User: The target is a DUF1902 domain-containing protein from Candidatus Kaiserbacteria.

Target sequence: MNTFEKGTVKILLYKDTESGVWYGSALEFNLTVDGDDREVVFLELSRAIKDYIVSAREIGSAALLNQEADPDLLALWYAHSENRALATPSPYTPYLAGTESIAHG

Starting antibody Fv: VH: EVQLVESGGGLVQPGGSLRLSCAASGYTFSIFYTHWVRQAPGKGLEWVGYNRVYGSTINYNEKFKGRFTISSDKSKNTAYLQMNSLRAEDTAVYYCSRSFLEILPQYWGQGTLVTVSS VL: DIQMTQSPSSLSASVGDRVTITCRASQAIDDELAWYQQKPGKAPKLLIYSASSLFTGVPSRFSGSGSGTDFTLTISSLQPEDFATYYCQELKSLPWTFGQGTKVEIK

This is the structural model for those sequences.
């Protein structure tokens, strides 16, 4: 369980295979940013995570840090991080599956 | 710091149009809701609508649907309120406000005055 | 639409007084109510959300209570900076409506 002061969130950087648009998601926050440049999207996601944590703290809702993740994105995260094929096709091509610490603020 | 600055208000005749802007800074614009709320002189607050870039989410107070259009430009970190077919009762200070959830406008701009008068 | 009725419309009070403002919803809204403070020429500021939760940085002399249809904002010891207009807002269903406001004036 994440708190305002510690924990982790799964991050996924991925591309819509058809449109070519890049996405960055923080899975337990159900937070997504998008853009045309992979590196810009990654930096925007990092900033968005920080803003999200600050806002959740302001309204005192730890539940917003512990949401049920989108099951399709979660499957993509595990498949990519474990170098496994998905059981069903995804419209997204993963690039990075990792975690971010909540403690950094 | 979180800042919202409204602009585009002014004097307009009945039946006219205006586009208000809400320039945002100090936060990740695309993941927060931007609300429009108005206040007629000497009166209370009235919610107009909101949008958020993420998820392409827009909702309106039904009172204004069809005359007012909410949009945004992510590249400029700016939300817009297009007001058409303006009437005298639309005279108000128009605020934009940021909220984390689709409820609870938390951070507000200072407002821009729209006066609809012949 | 949900109608929000505030009482009183205005009141006069002295520094140090306990001030109570009420808000009634036309139908049940659980605890989905916020309170705002607005000073002349300024934008509203959020004070209370979820009926009783203090927003960050709000002084502890402000408190909120109630659920369902009847809600109360209390200022336990009025300070000079608290002379303002106070609004409630329901957050249960669109369009989110505000009460008409309660002006707190210096006696």
């Amino acid at each position: 369980m994440n708190t305002f002061e510690k924990g982790t969130v799964k991050i996924l950087l991925y591309k819509d295979t058809e449109s070519g648009v890049w996405y960055g998601s923080a899975l337990e926050f159900n937070l997504t940013v998008d853009g045309d440049d992979r590196e810009v999207v990654f930096l925007e996601l990092s900033r968005a995570i920080k803003d999200y944590i600050v806002s959740a703290r302001e309204i005192g809702s730890a539940a917003l840090l512990n949401q049920e993740a989108d099951p399709d994105l979660l499957a993509l995260w595990y498949a990519h991080s474990e170098n496994r094929a998905l059981a069903t096709p995804s419209p997204y091509t993963p690039y990075l599956a990792g975690t971010e610490s909540i403690a950094h603020g | 710091e979180v800042q919202l600055v409204e602009s585009g208000g002014g004097l307009v005749q009945p039946g006219g149009s205006l586009r208000l802007s809400c320039a945002a800074s100090g936060y990740t614009f695309s993941i927060f809701y931007t609300h429009w709320v108005r206040q007629a002189p000497g009166k209370g607050l009235e919610w107009v609508g909101y949008n958020r870039v993420y998820g392409s989410t827009i909702n309106y107070n039904e009172k204004f649907k069809g005359r007012f259009t909410i949009s945004s430009d992510k590249s400029k970190n700016t939300a817009y309120l297009q007001m058409n077919s303006l009437r005298a009762e639309d005279t108000a200070v128009y605020y934009c406000s940021r909220s984390f959830l689709e409820i609870l406008p938390q951070y507000w701009g200072q407002g821009t005055l729209v006066t609809v008068s012949s | 639409d949900i109608q929000m009725t505030q009482s009183p419309s205005s009141l006069s009070a002295s520094v140090g007084d306990r001030v109570t403002i009420t808000c009634r919803a036309s139908q049940a809204i659980d605890d989905e109510l916020a309170w705002y403070q607005q000073k002349p020429g300024k934008a509203p500021k959020l004070l209370i959300y979820s009926a009783s939760s203090l927003f960050t940085g709000v002084p502890s002399r402000f408190s909120g209570s109630g659920s369902g249809t009847d809600f109360t904002l209390t200022i336990s010891s009025l300070q000079p900076e608290d002379f303002a207009t106070y609004y409630c807002q329901e957050l249960k269903s669109l369009p989110w409506t505000f009460g008409q406001g309660t002006k707190v004036e210096i006696k």

Expert: All structures here are computed, and designs are judged by their predicted interfaces, with no affinity measured.

User: Numbering sequentially along each chain, does heavy G26D tighten or loosen the modelled complex?

Expert: It loosens the modelled complex. The mutation replaces a flexible CDR-H1 glycine with an acid. Neither this design nor the starting one settles reliably on the target, so contacts cannot explain the loss.

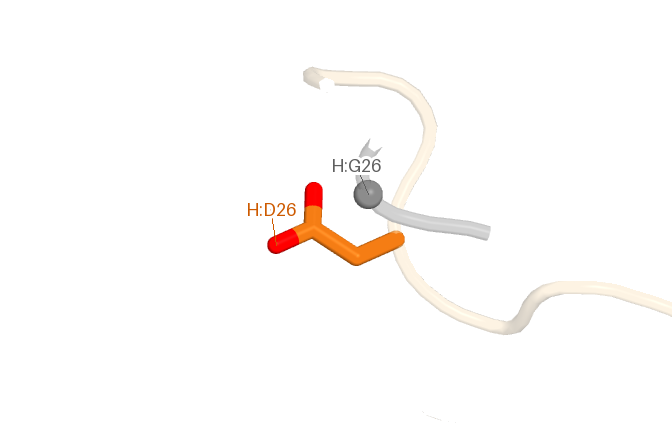
Heavy G26D, with the old binder overlaid on the new pose and no target residue in range; close-ups show old side chains in gray, new ones in orange and target residues in blue. These views use one predicted model apiece and draw its polar contacts as dashes; the description keeps to bonds found in a majority of the models.

User: So if I introduce heavy Y27E instead, does binding go down?

Expert: Yes, predicted binding drops. This trades a CDR-H1 aromatic ring for a negative charge, and the antibody's placement stays too uncertain to say why that hurts.

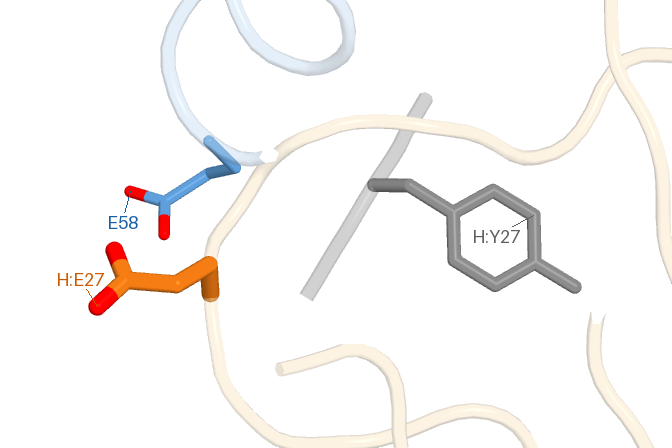
Heavy Y27E near target E58, with the old binder overlaid on the new pose.

User: Does light Y49K disrupt association with the target?

Expert: Yes, predicted association is disrupted. A framework tyrosine becomes a flexible, positive lysine, with no dependable contacts to compare before or after.

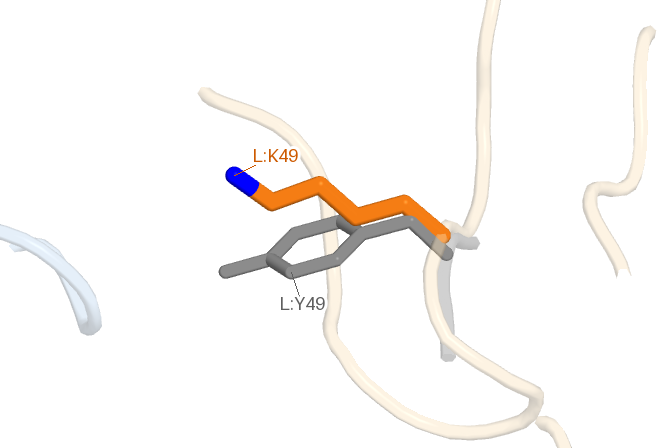
Heavy and light chains of the old binder are overlaid on the new pose for this view of light Y49K, with no target residue in range.

User: Does heavy S30R tighten or loosen the complex?

Expert: The model has it loosening. A long, positive side chain in place of this small CDR-H1 serine leaves the binding mode unresolved.

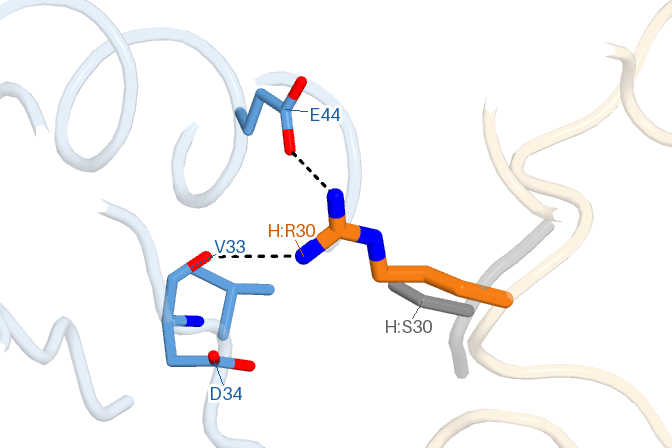
Heavy S30R with target V33, D34 and E44.

User: If I put the arginine nearby, with heavy T28R, does binding go down?

Expert: Yes, it is predicted to fall. Arginine could pair with a target acid, but no trustworthy arrangement emerges to support that.

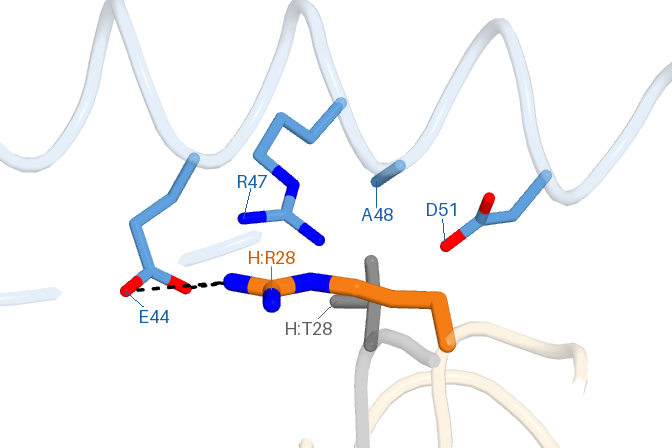
Heavy T28R with target E44, R47, A48 and D51.

User: Does heavy I31K/Y54T disrupt association?

Expert: Yes, computed association suffers. CDR-H1 exchanges a hydrophobic side chain for a charge while CDR-H2 loses a ring. The docking remains uncertain, and the two effects cannot be separated.

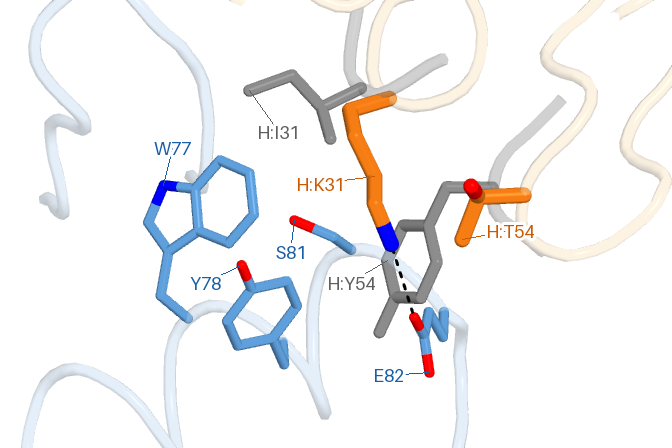
Heavy I31K/Y54T with target W77, Y78, S81 and E82, the old binder overlaid on the new pose.

User: Does heavy I31P alone tighten or loosen the complex?

Expert: It loosens the predicted complex. Proline restricts the CDR-H1 backbone, though without a reliable placement the cause is unknown. The starting sequence is still the best design so far.

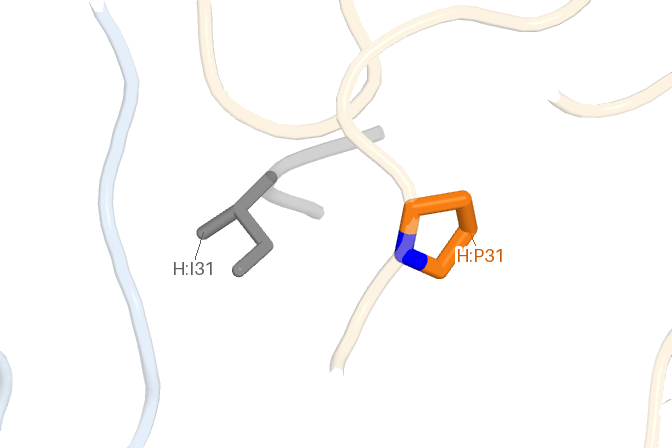
Heavy I31P, with the old binder overlaid on the new pose and no target residue in range.

User: So if I introduce heavy Y54V, does binding go down?

Expert: No, predicted binding goes up, and the antibody now adopts a credible pose. The CDR-H2 valine only grazes T32 on a target strand, so the gain may come more from removing the bulky tyrosine than from the new contact. This becomes the best design so far.

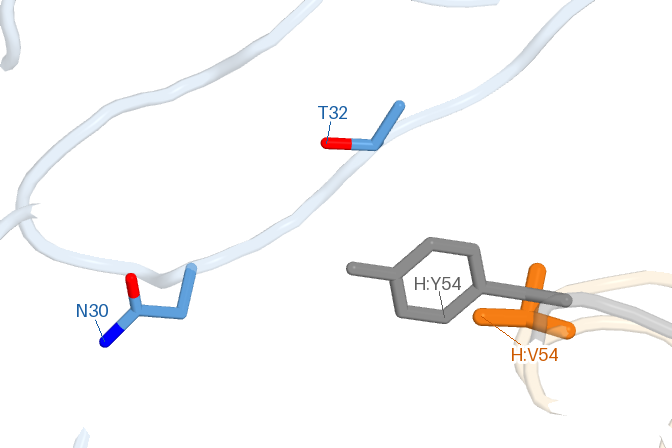
Heavy Y54V with target N30 and T32.

User: Does adding heavy F100L disrupt association?

Expert: No, the model says association is promoted. In CDR-H3, phenylalanine rests against target Y52, S55, A56, I59 and L64, a largely hydrophobic helical patch. Leucine keeps all but L64, which neighbouring heavy L101 picks up, while heavy S30 loses its hydrogen bond to target E44. The smaller side chain may let the loop seat better. F100L is carried forward.

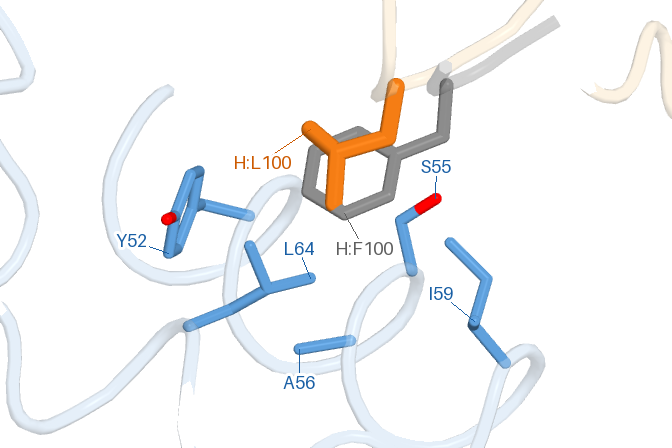
Heavy F100L with target Y52, S55, A56, I59 and L64.

User: Does heavy S30T tighten or loosen the complex?

Expert: It loosens the computed complex. Serine has no lasting target contact at this stage, and threonine merely brushes target V33. That does not explain the loss, and serine stays.

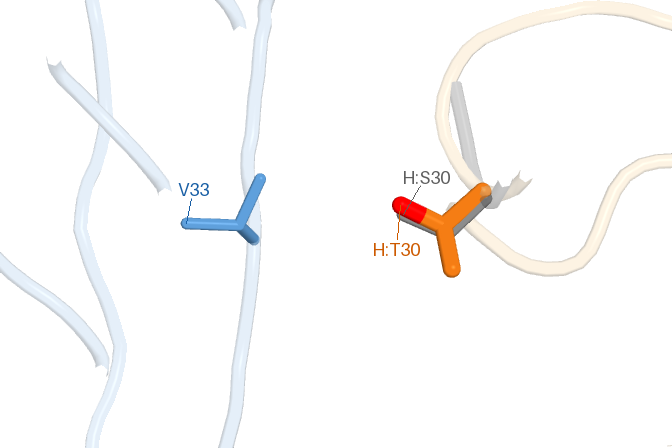
Heavy S30T with target V33.

User: If I introduce heavy L101Y, does binding go down?

Expert: Yes, predicted binding drops sharply. This CDR-H3 leucine nestles against target I59 and L64, and with tyrosine the antibody no longer docks convincingly. The larger, polar-tipped ring probably fits that hydrophobic spot poorly.

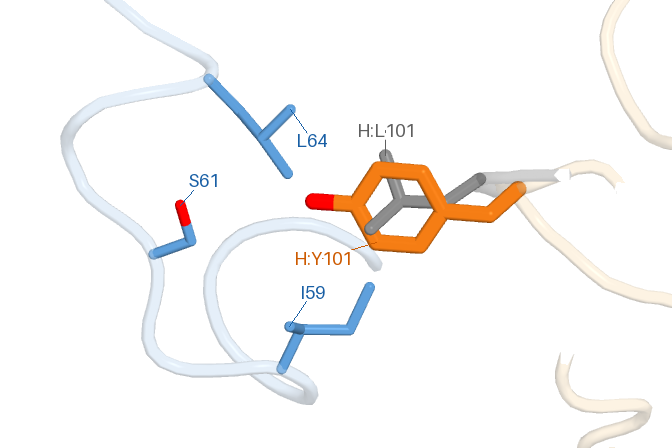
Heavy L101Y with target I59, S61 and L64.

User: Does heavy T28S/I31Y disrupt association?

Expert: Yes, predicted association is severely disrupted. Heavy T28 lies against target A48 and hydrogen-bonds to D51 through both backbone and side chain, while heavy I31 contacts target L31 and A48. After the mutations, no reliable pose remains. Losing threonine's methyl group or crowding in a ring could each be responsible.

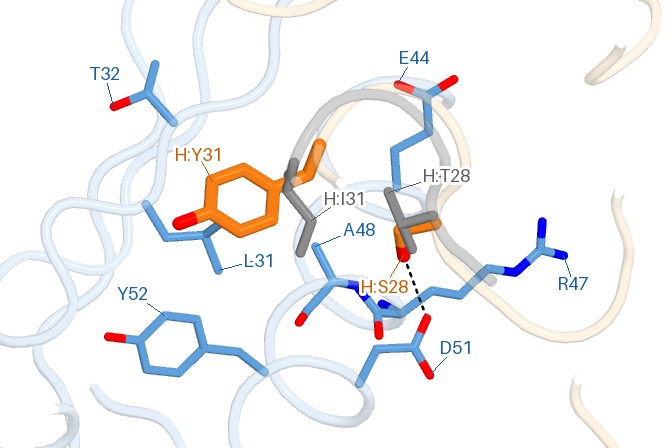
Heavy T28S/I31Y with target L31, T32, E44, R47, A48, D51 and Y52.

User: Does heavy I103K with light L91T tighten or loosen the complex?

Expert: It tightens the modelled complex. These positions, in CDR-H3 and CDR-L3, make no persistent target contact before or after. An indirect effect on loop shape is possible, but the contacts offer no explanation and neither mutation is tested alone. Both join the best design so far.

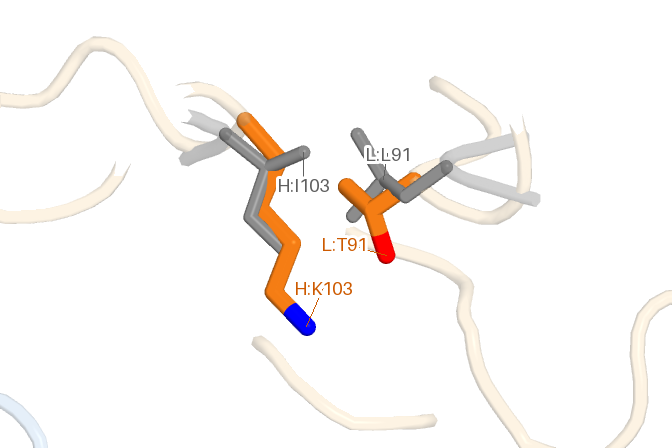
Heavy I103K and light L91T, with no target residue in range.

User: So if I introduce heavy L101S, does binding go down?

Expert: Yes, it falls steeply in the prediction, and the pose becomes unreliable. Serine is small and polar, ill suited to covering target I59 and L64 as leucine does. Since tyrosine also fares badly, this position seems to need both hydrophobicity and the right size.

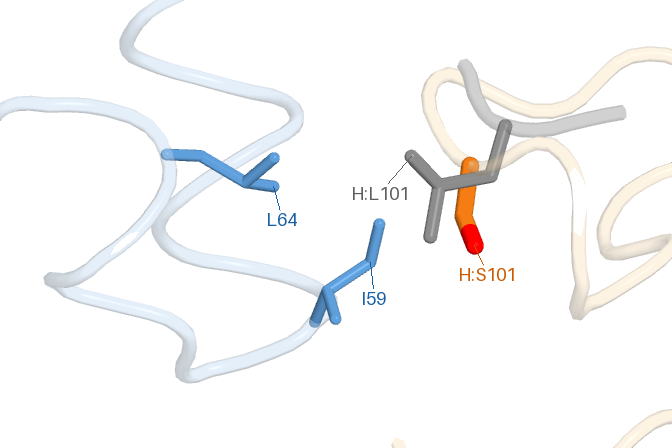
Heavy L101S with target I59 and L64.

User: Does heavy I31N with light Y49H disrupt association?

Expert: Yes, modelled association is greatly weakened, and the docking turns uncertain. Heavy I31 supplies nonpolar contact with target L31 and A48, which asparagine would match poorly. Light Y49 leans on target I59 and hydrogen-bonds to the backbone of I59 and G60, which the shorter histidine may not reach. Either mutation could account for the loss.

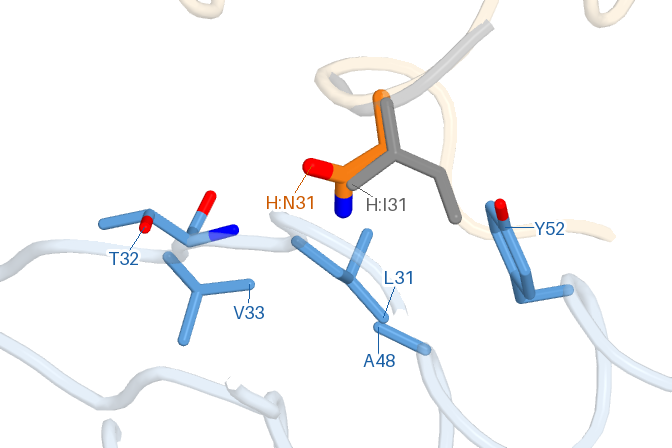
Heavy I31N with target L31, T32, V33, A48 and Y52.

User: Does heavy V54Q tighten or loosen the complex?

Expert: It tightens the predicted complex. Where valine just skims target T32, glutamine hydrogen-bonds to the backbone of N30 and T32. Its slender side chain and terminal amide appear well suited to the strand's exposed backbone. Heavy I31 also gains contact with target Y52. This is now the best design so far.

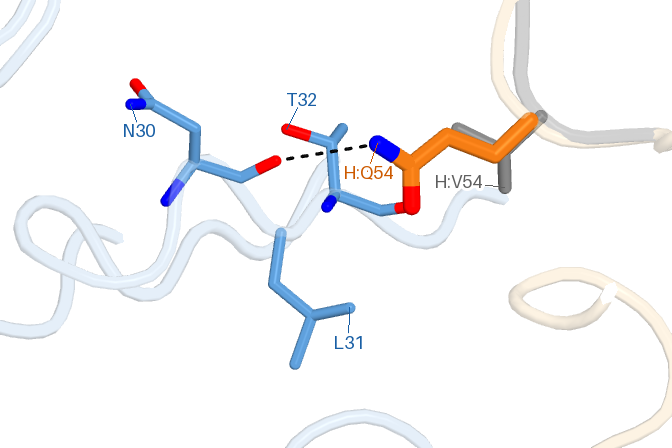
Heavy V54Q with target N30, L31 and T32.

User: If I introduce heavy Q54S/Y107D, does binding go down?

Expert: Yes, computed binding drops. Serine keeps the hydrogen bond to the target T32 backbone but loses the one to N30. In CDR-H3, Y107 lies along target E58 and hydrogen-bonds to it, whereas aspartate puts a negative charge beside that acid. Both changes plausibly cost something, despite a new hydrogen bond from heavy T28 to the target A48 backbone.

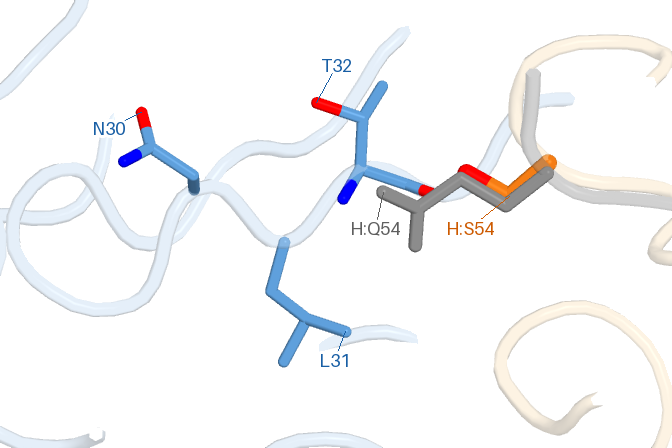
Heavy Q54S with target N30, L31 and T32.

User: Does heavy R98Q disrupt association?

Expert: Yes, predicted association is strongly disrupted. This CDR-H3 arginine only lightly meets target S55 and E58, and glutamine holds no contact. Heavy F32 loses contact with target D51, while heavy Y27, Q54 and L100 gain contacts with target D51, T32 and I59, respectively. These shifts hardly explain so large a loss. Arginine may support the loop or complement the nearby acids, and it is retained.

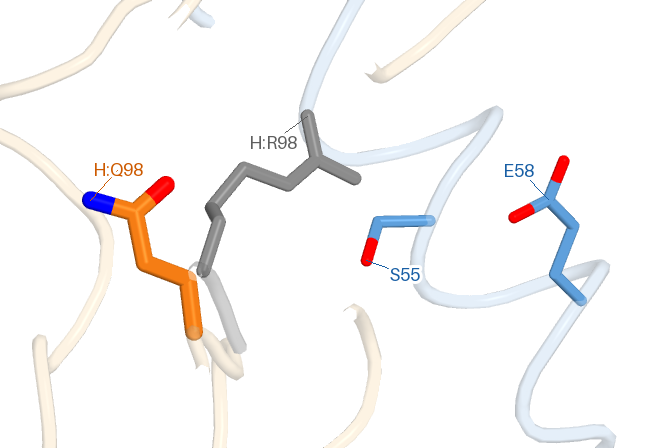
Heavy R98Q with target S55 and E58.

User: Which design is best overall, and what does this target want from a binder?

Expert: The best combines heavy Y54Q/F100L/I103K with light L91T. It is predicted to bind far better than the start, with a well-defined interface.

Final sequence: VH: EVQLVESGGGLVQPGGSLRLSCAASGYTFSIFYTHWVRQAPGKGLEWVGYNRVQGSTINYNEKFKGRFTISSDKSKNTAYLQMNSLRAEDTAVYYCSRSLLEKLPQYWGQGTLVTVSS VL: DIQMTQSPSSLSASVGDRVTITCRASQAIDDELAWYQQKPGKAPKLLIYSASSLFTGVPSRFSGSGSGTDFTLTISSLQPEDFATYYCQETKSLPWTFGQGTKVEIK

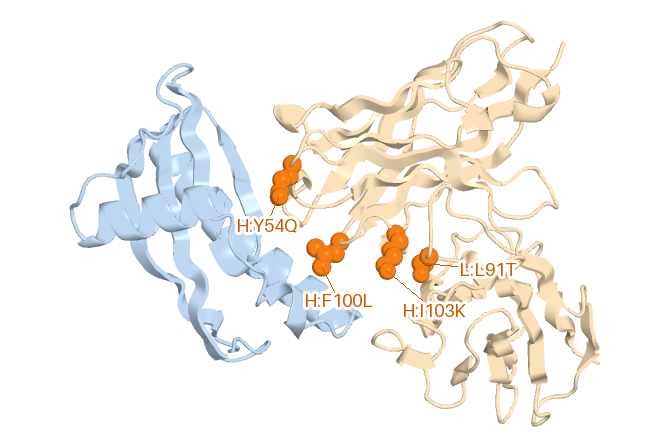
The final complex, with the target in pale blue, the binder in pale orange and side chains that differ from the start as orange spheres.

The predictions favor medium-sized aliphatic side chains on the target's hydrophobic patches. Heavy L100 covers Y52, S55, A56 and L64, heavy L101 covers I59 and L64, and heavy I31 meets L31, A48 and Y52.

Around these, the model favors polar partners: heavy Q54 for the backbone of target N30 and T32, heavy T28 for D51, heavy Y107 for E58 and light Y49 for the I59 backbone. Heavy K74 forms a salt bridge with target D34, heavy F32 rests on D51 and S55, and light F55 and T56 flank E58, though those four binder positions are never varied.

The clearest predicted liabilities are tyrosine or serine at heavy 101, glutamine in place of heavy R98, and tyrosine at heavy 54. With less certainty, since the evidence comes from paired mutations or unsettled poses, the predictions also favor keeping heavy T28, heavy I31 and light Y49, and avoiding a negative charge beside target E58.